Client: The target is a pentapeptide repeat-containing protein from Hydrocoleum sp. CS-953.

Target sequence: MNQSKGNLSKQKKQEKKSVQEIIEQYQKGERNFSNFDLRGQSFAGYHLSGANFSNCNLRRANFTGCNLKGTNFTKARMGKAILHDIKAGSENDRRIYT

Starting minibinder sequence: SQLRRLLEYIEELVAEVEAREAAGEPHDEELEDIAGLLIYVEFVAQIEDPEETLALLERFRRRAAGRSRAYRRKERVLDEAIERLRRRIARRR

Structure prediction before any mutation:
Amino acid sequence: MNQSKGNLSKQKKQEKKSVQEIIEQYQKGERNFSNFDLRGQSFAGYHLSGANFSNCNLRRANFTGCNLKGTNFTKARMGKAILHDIKAGSENDRRIYT
Amino acid sequence: SQLRRLLEYIEELVAEVEAREAAGEPHDEELEDIAGLLIYVEFVAQIEDPEETLALLERFRRRAAGRSRAYRRKERVLDEAIERLRRRIARRR
Repeated sequence: MNQSKGNLSKQKKQEKKSVQEIIEQYQKGERNFSNFDLRGQSFAGYHLSGANFSNCNLRRANFTGCNLKGTNFTKARMGKAILHDIKAGSENDRRIYT
Repeated sequence: SQLRRLLEYIEELVAEVEAREAAGEPHDEELEDIAGLLIYVEFVAQIEDPEETLALLERFRRRAAGRSRAYRRKERVLDEAIERLRRRIARRR
């Protein structure tokens, strides 16, 4: 009998997605991009506010210059991710404006 | 809140590191994931709840102290995040 198909093995079975596909879906209004293999992908410079990347494998992914306000990285793998010059926090953050 | 969920996940990763260390299993990837998440948490915490974030990071740091060689390799990232949060909290008061 194979070992359990529980959530603990999902990183081995995660669907790969390209940056281009994610951006196209984002432009169509999609915000839920959970549970994808996005290792090493470059999102540099994209607007991704409100995106749900929960449970994604984002190791070594590049978010340089991204707008990530309101993104959800719960249960994401983010080791060695590049986070230079990002915008983060909630969409209601007023401190930075002034 | 998003910050609370991130902090709860970091606690789960700390527990996973402790379990792997006790079992003699590799845990470098989990430590790297913690470090990456802490960088993002620092950006969020400047805006939402830096005192709660600081308290959690300090608890995590104490639990990690003297534990594994892998923790020691990542301690600088954690200590820098804690110090930056402490400075921000002091400025807000």

Consultant: All structures and binding effects discussed here come from computer modelling, not from measurement.

Client: What happens with D33Q, L37E and F43I in the binder?

Consultant: All three sit on helix 2. D33 forms salt bridges with target R59 and R77 and hydrogen bonds to the backbone of M78 and G79. L37 rests against target M78, and F43 against I86 and A88. The mutant is predicted to weaken binding sharply, with no reliable placement on the target. Losing a paired charge, adding one beside methionine or removing an aromatic ring could each be responsible.

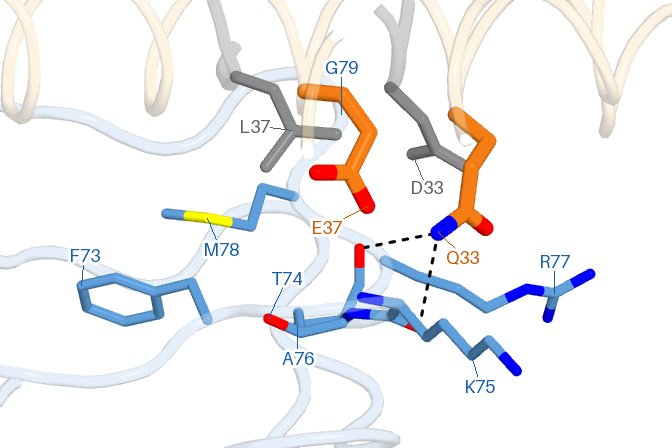
D33Q and L37E near target R77, M78 and G79, with old side chains gray, new ones orange and target residues blue. Dashes in these pictures mark polar contacts in a single prediction; the text counts only contacts that most of the models share.

Client: What about Y9R with E32R?

Consultant: Y9, on helix 1, lies against target K75 and A76 and hydrogen bonds to the A76 backbone. E32, on helix 2, pairs with target R59 and K80. Predicted binding weakens greatly, and the modelled arrangement is uncertain. Both arginines probably meet repulsion from this positively charged surface.

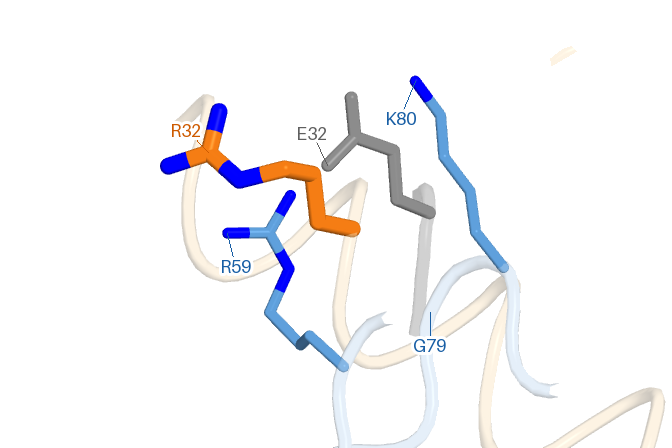
E32R beside target R59, G79 and K80.

Client: And E29D, E32N and D33L?

Consultant: These helix 2 acids form salt bridges with the target: E29 with R77, E32 with R59 and K80, and D33 with R59 and R77. The combination is predicted to weaken binding severely and yields no trustworthy complex. Shortening one acid and neutralizing two likely dismantles that network.

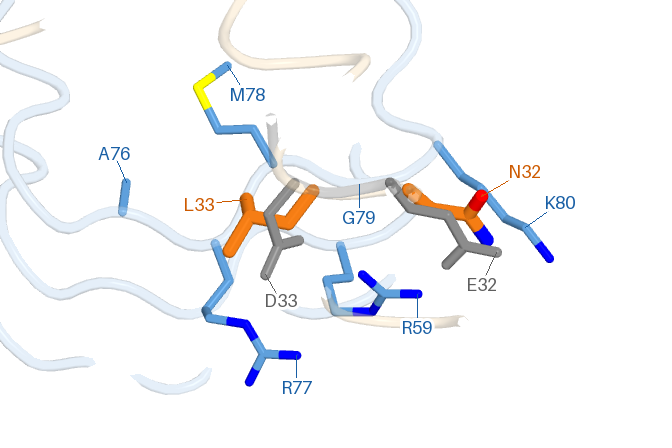
D33L and E32N overlaid on the parent complex near target R59, R77 and K80.

Client: How do Q2N, Y9R and E29Q fare?

Consultant: On helix 1, Q2 hydrogen bonds to the backbone of target T71, and Y9 covers K75 and A76. E29 contacts target R59 and R77. Much weaker binding is predicted, with no settled position for the binder. Arginine beside a lysine is again a suspect, though the shorter amide and the lost acid may also matter.

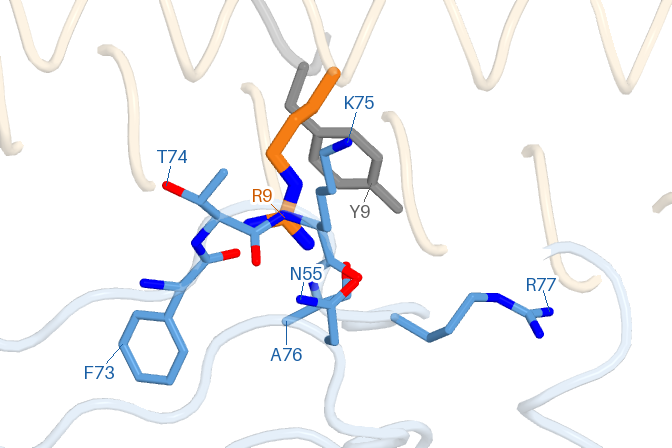
Y9R overlaid on the parent complex near target K75, A76 and R77.

Client: What does D33E do alongside Q46D?

Consultant: D33 reaches both target arginines, R59 and R77, and the nearby backbone. Q46, later in helix 2, has no persistent partner. This pair is predicted to weaken binding greatly, leaving the docking unclear. Glutamate keeps the charge but may be too long for those hydrogen bonds, although Q46D could also be the cause.

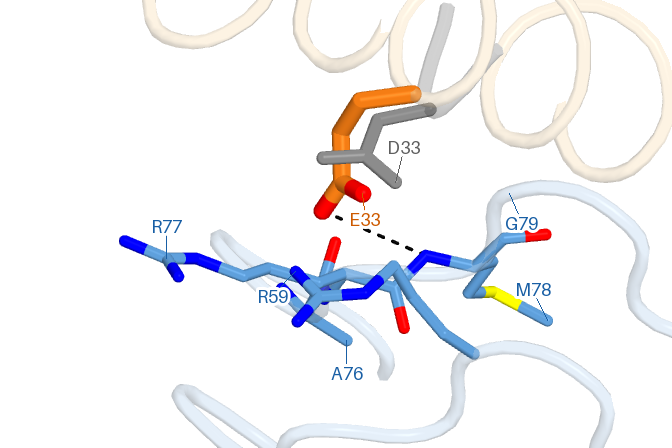
D33E near target R59, R77, M78 and G79.

Client: And E48K alone?

Consultant: E48, in the loop after helix 2, only grazes target G89. Predicted binding is essentially unchanged, so the starting design remains the parent sequence. The lysine finds no lasting partner, suggesting that charge matters little here in this arrangement.

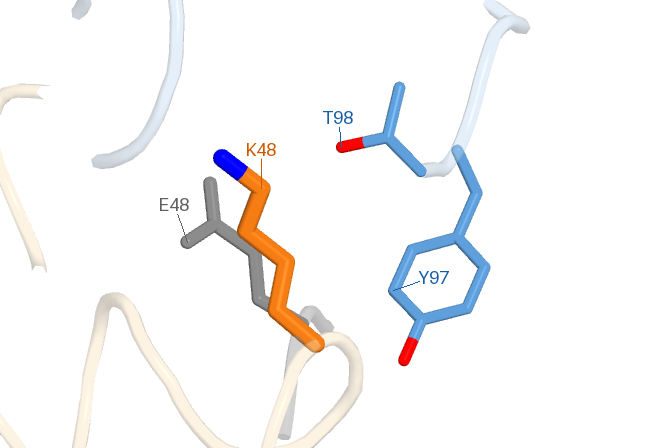
E48K with target Y97 and T98.

Client: What about Q46W?

Consultant: Q46 has no regular contact with the target. The substitution is predicted to strengthen binding greatly, and this mutant becomes the parent sequence. The tryptophan only brushes target R95 and Y97, but the binder shifts: F43 gains contact with target K87, while L6 leaves target F73. The gain may owe more to that repositioning than to the new ring's own contacts.

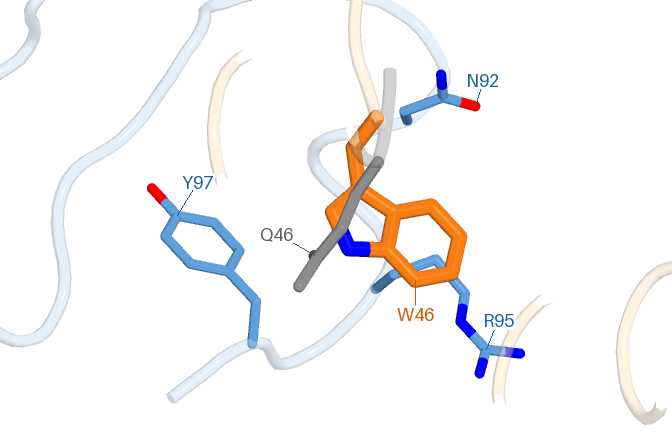
Q46W near target N92, R95 and Y97.

Client: How about G36A, Y40N and F43Y?

Consultant: Along helix 2, G36 lightly touches target M78 and L83, Y40 meets F73, and F43 lies against I86, K87 and A88. Together they are predicted to weaken binding markedly, and no dependable complex emerges. This patch is largely nonpolar, so the added polar groups may be unwelcome, and alanine may crowd a space that glycine leaves free.

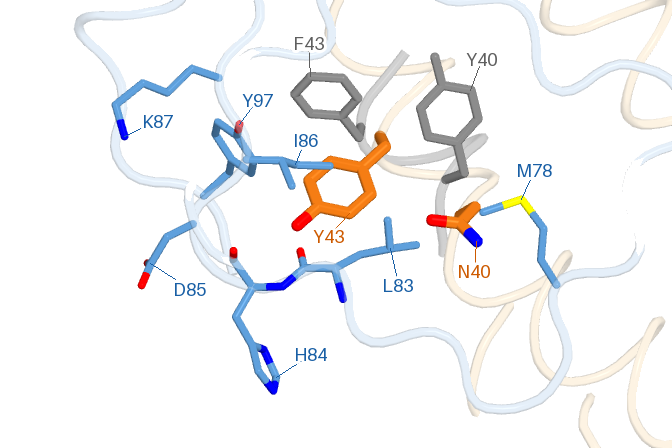
F43Y and Y40N overlaid on the parent complex near target M78, L83, I86 and K87.

Client: And Y40I with I47L?

Consultant: Y40 contacts target F73, and I47, at the end of helix 2, contacts target A88. No appreciable change in binding is predicted, and the parent sequence stays. I40 reaches target F73, M78 and L83, while L47 keeps A88. However, binder Y9 loses target A76, and binder E12 loses a salt bridge to target K75, so gains and losses may cancel.

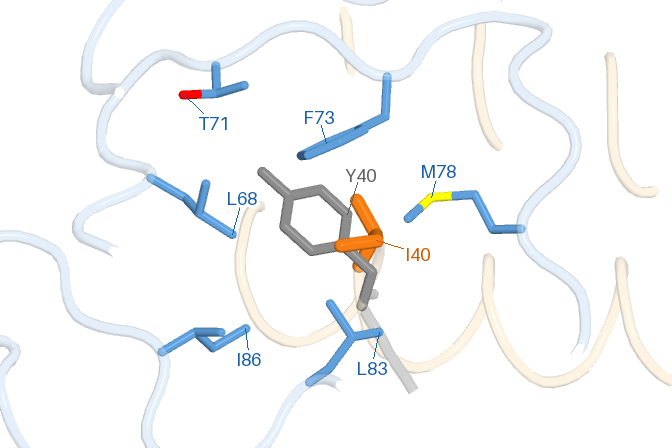
Y40I among target F73, M78 and L83.

Client: What happens with L13W and R88W?

Consultant: L13, on helix 1, just reaches target R77, and binder R88, on helix 4, skims target Y97 and T98. The mutant is predicted to weaken binding substantially, with no credible docking. Bulky rings may not fit these margins, but such slight original contacts explain little.

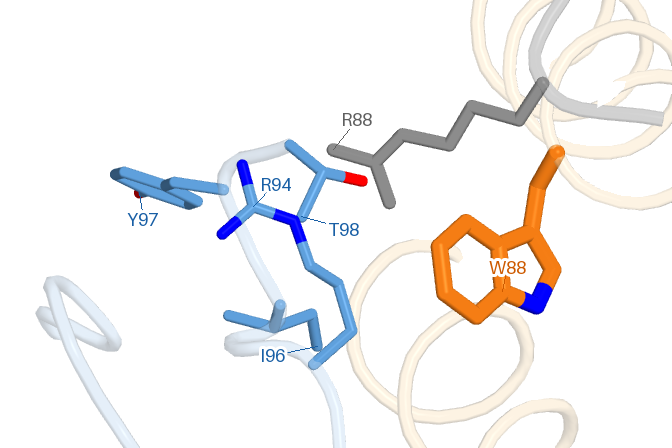
R88W near target R94, I96, Y97 and T98.

Client: What about Q2M, Y9F and Y40I?

Consultant: Q2 hydrogen bonds to the backbone of target T71, Y9 to that of K75 and A76, and Y40 touches F73. Stronger binding is predicted, making this the parent sequence. M2 now rests on target N72, F9 on K75, and I40 on F73, M78 and L83. Binder L6 gains target T74, though the salt bridge from binder E12 goes. Broader nonpolar contact plausibly outweighs the lost polar bonds, but no single substitution can take the credit.

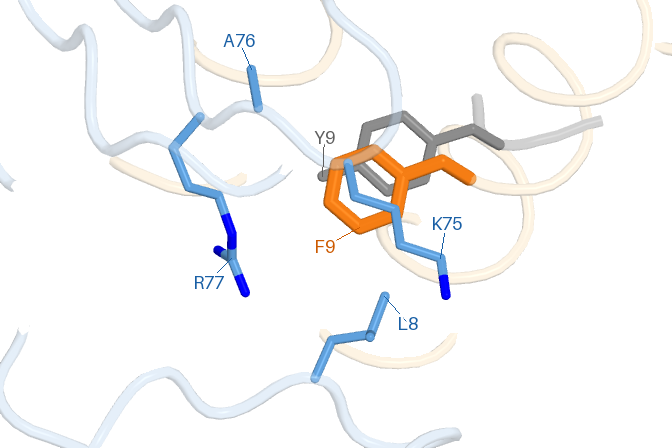
Y9F beside target K75, A76 and R77.

Client: And I10A, R76H and R93Q?

Consultant: Binder I10 is on helix 1, R76 on helix 4 and R93 at the tail, and none consistently touches the target. The trio is predicted to strengthen binding and is carried forward. The new residues make no lasting contacts either, while binder L37 loses target M78 and W46 loses target I96. Contacts do not explain the gain, though less positive charge might suit this basic target.

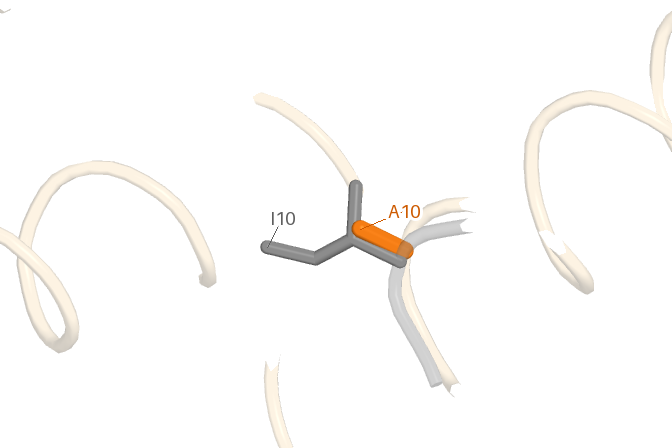
I10A, with no target residue close enough to show.

Client: What does E42N do?

Consultant: E42, on helix 2, has no stable target partner. Replacing it is predicted to weaken binding. Asparagine has no partner either, and binder L6 regains target F73. The acid may help through longer-range attraction or by stabilizing the binder's fold.

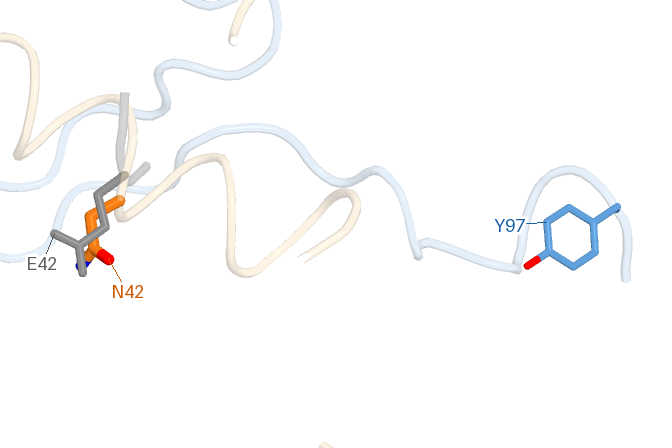
E42N near target Y97.

Client: How do D33Q and I40M fare?

Consultant: D33 holds target R59, R77 and the M78 and G79 backbone, while I40 sits among target F73, M78 and L83. A large weakening of binding is predicted, without a reliable structure. Methionine remains nonpolar, so the lost aspartate seems the likelier cause, although it is not changed alone.

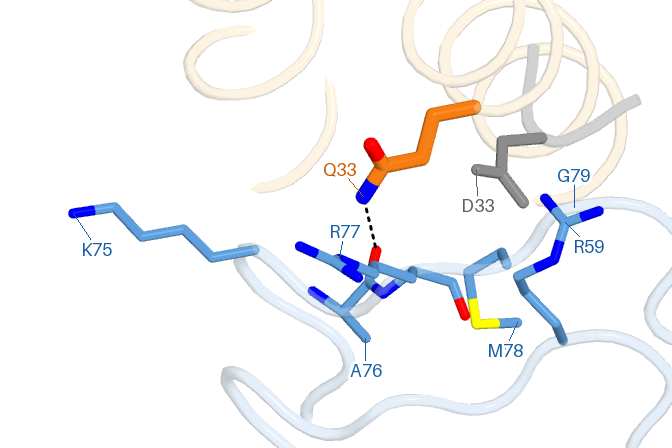
D33Q near target R59, R77, M78 and G79.

Client: And E42R?

Consultant: E42 still makes no persistent contact with the target. This substitution is predicted to weaken binding. Arginine finds no partner, and the binder moves, with L6 gaining target F73 but F43 losing target L68 and K87. Since both neutral and positive replacements do worse, the negative charge probably helps indirectly.

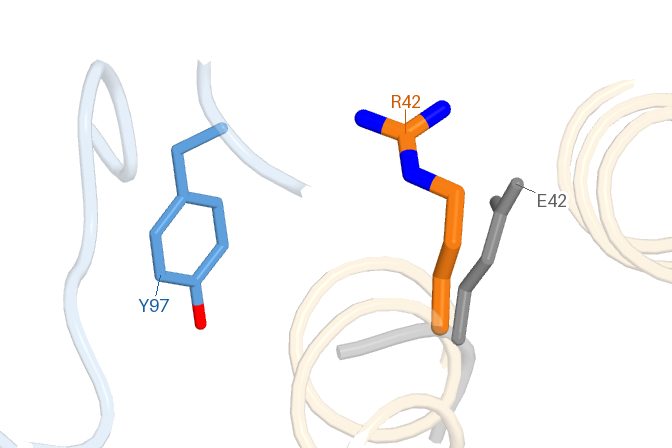
E42R near target Y97.

Client: What about F9Q, E29Q and R88D?

Consultant: F9 leans on target K75, E29 forms a salt bridge with target R59, and binder R88 grazes target R95. Predicted binding weakens steeply, and the binder's placement becomes uncertain. Losing the ring against the lysine's hydrocarbon stem or the acid beside the arginine could explain it, though R88D cannot be excluded.

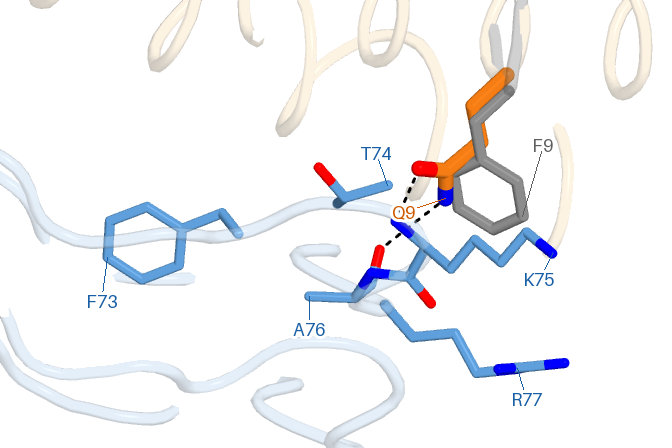
F9Q near target F73, K75 and R77.

Client: How about L6F, P50K and R84E?

Consultant: L6, on helix 1, touches target T74. P50, starting helix 3, brushes target R94, and binder R84, on helix 4, has no regular partner. These are predicted to weaken binding considerably. F6 reaches target F73 and T74, while K50 and E84 make no steady contacts. The binder shifts, and helix 2 gains target R94, I96 and T98, but I39, I40 and F43 lose target L83, F73 and L68, respectively. That trade seems to cost important nonpolar packing.

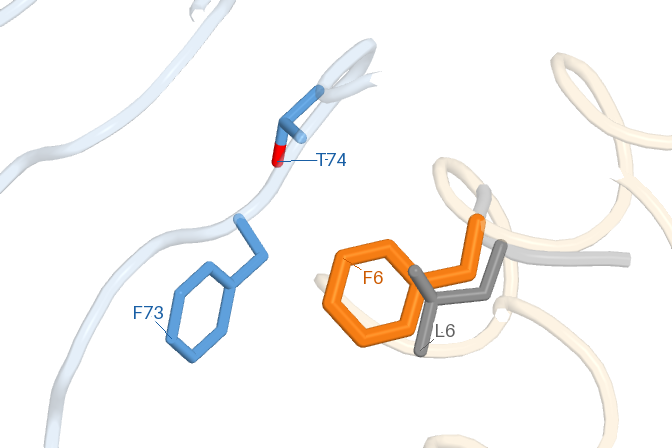
L6F beside target F73 and T74.

Client: And F9Y with E48Y?

Consultant: F9 rests on target K75, and E48 now hydrogen bonds with target R94 through a backbone contact. The pair is predicted to weaken binding. Y9 recovers its hydrogen bonds to the target K75 and A76 backbone, but Y48 has no lasting partner, the binder shifts and L6 leaves target T74. Those losses may outweigh the restored bonds, and either substitution could be responsible.

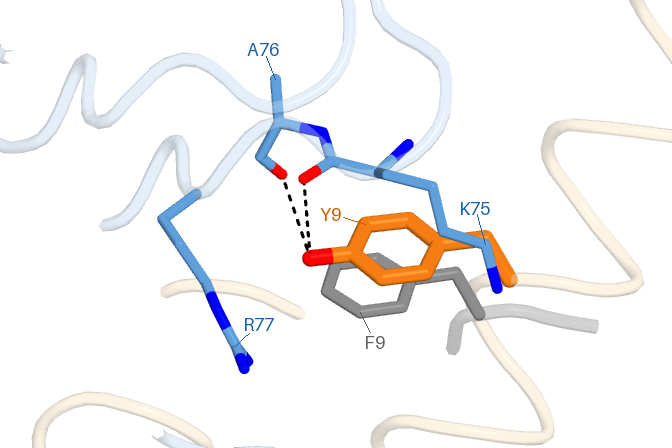
F9Y beside target K75, A76 and R77.

Client: What happens with W46Q and T53S?

Consultant: W46 now lies against target Y97, while T53, on helix 3, has no steady target contact. The mutant is predicted to strengthen binding and becomes the parent sequence. Neither new residue consistently touches the target, so the contacts offer no explanation. Tryptophan helped earlier but appears dispensable in this background, at least alongside T53S.

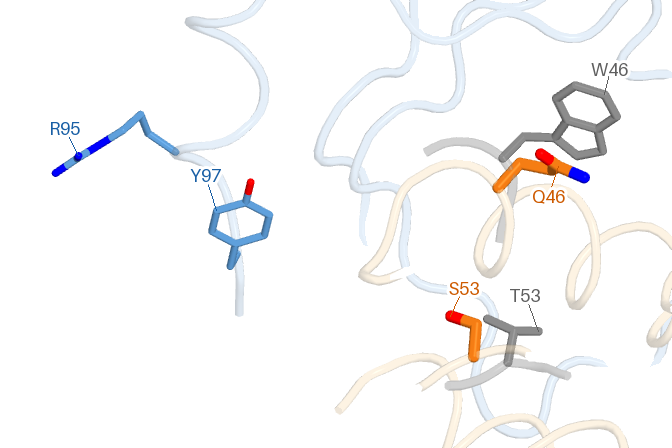
W46Q and T53S, with target R95 and Y97.

Client: Which design comes out best overall?

Consultant: That last mutant, which carries Q2M, Y9F, I10A, Y40I, T53S, R76H and R93Q. Its modelled interface is confident, and it is predicted to bind far more strongly than the starting design.

Final sequence: SMLRRLLEFAEELVAEVEAREAAGEPHDEELEDIAGLLIIVEFVAQIEDPEESLALLERFRRRAAGRSRAYRRKEHVLDEAIERLRRRIARRQ

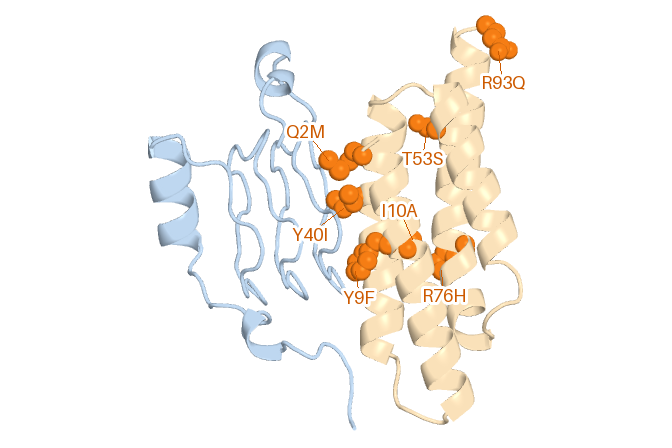
The final complex, with the target pale blue, the binder pale orange and side chains that differ from the start as orange spheres.

Client: So what does this target want from a binder?

Consultant: The predictions favor acids facing its basic loop residues: binder D33 pairs with target R59 and R77, E29 with R59 and E16 with R77, while E32 lies against G79 and K80. Beside these, they favor nonpolar side chains on helix 2, with I39 on target L83, I40 on F73, M78 and L83, F43 on L68, I86, K87 and A88, and I47 on A88. Binder glutamate 42 is preferred despite lacking a direct partner. On helix 1, nonpolar M2, L6 and F9 cover target N72 through K75.

The predictions argue against replacing D33, neutralizing or reversing the helix 2 acids, putting arginine or glutamine at binder position 9, and adding polar groups at 40 and 43. Apart from position 42, those warnings rest on combined substitutions, so they say more about each patch than about any single residue.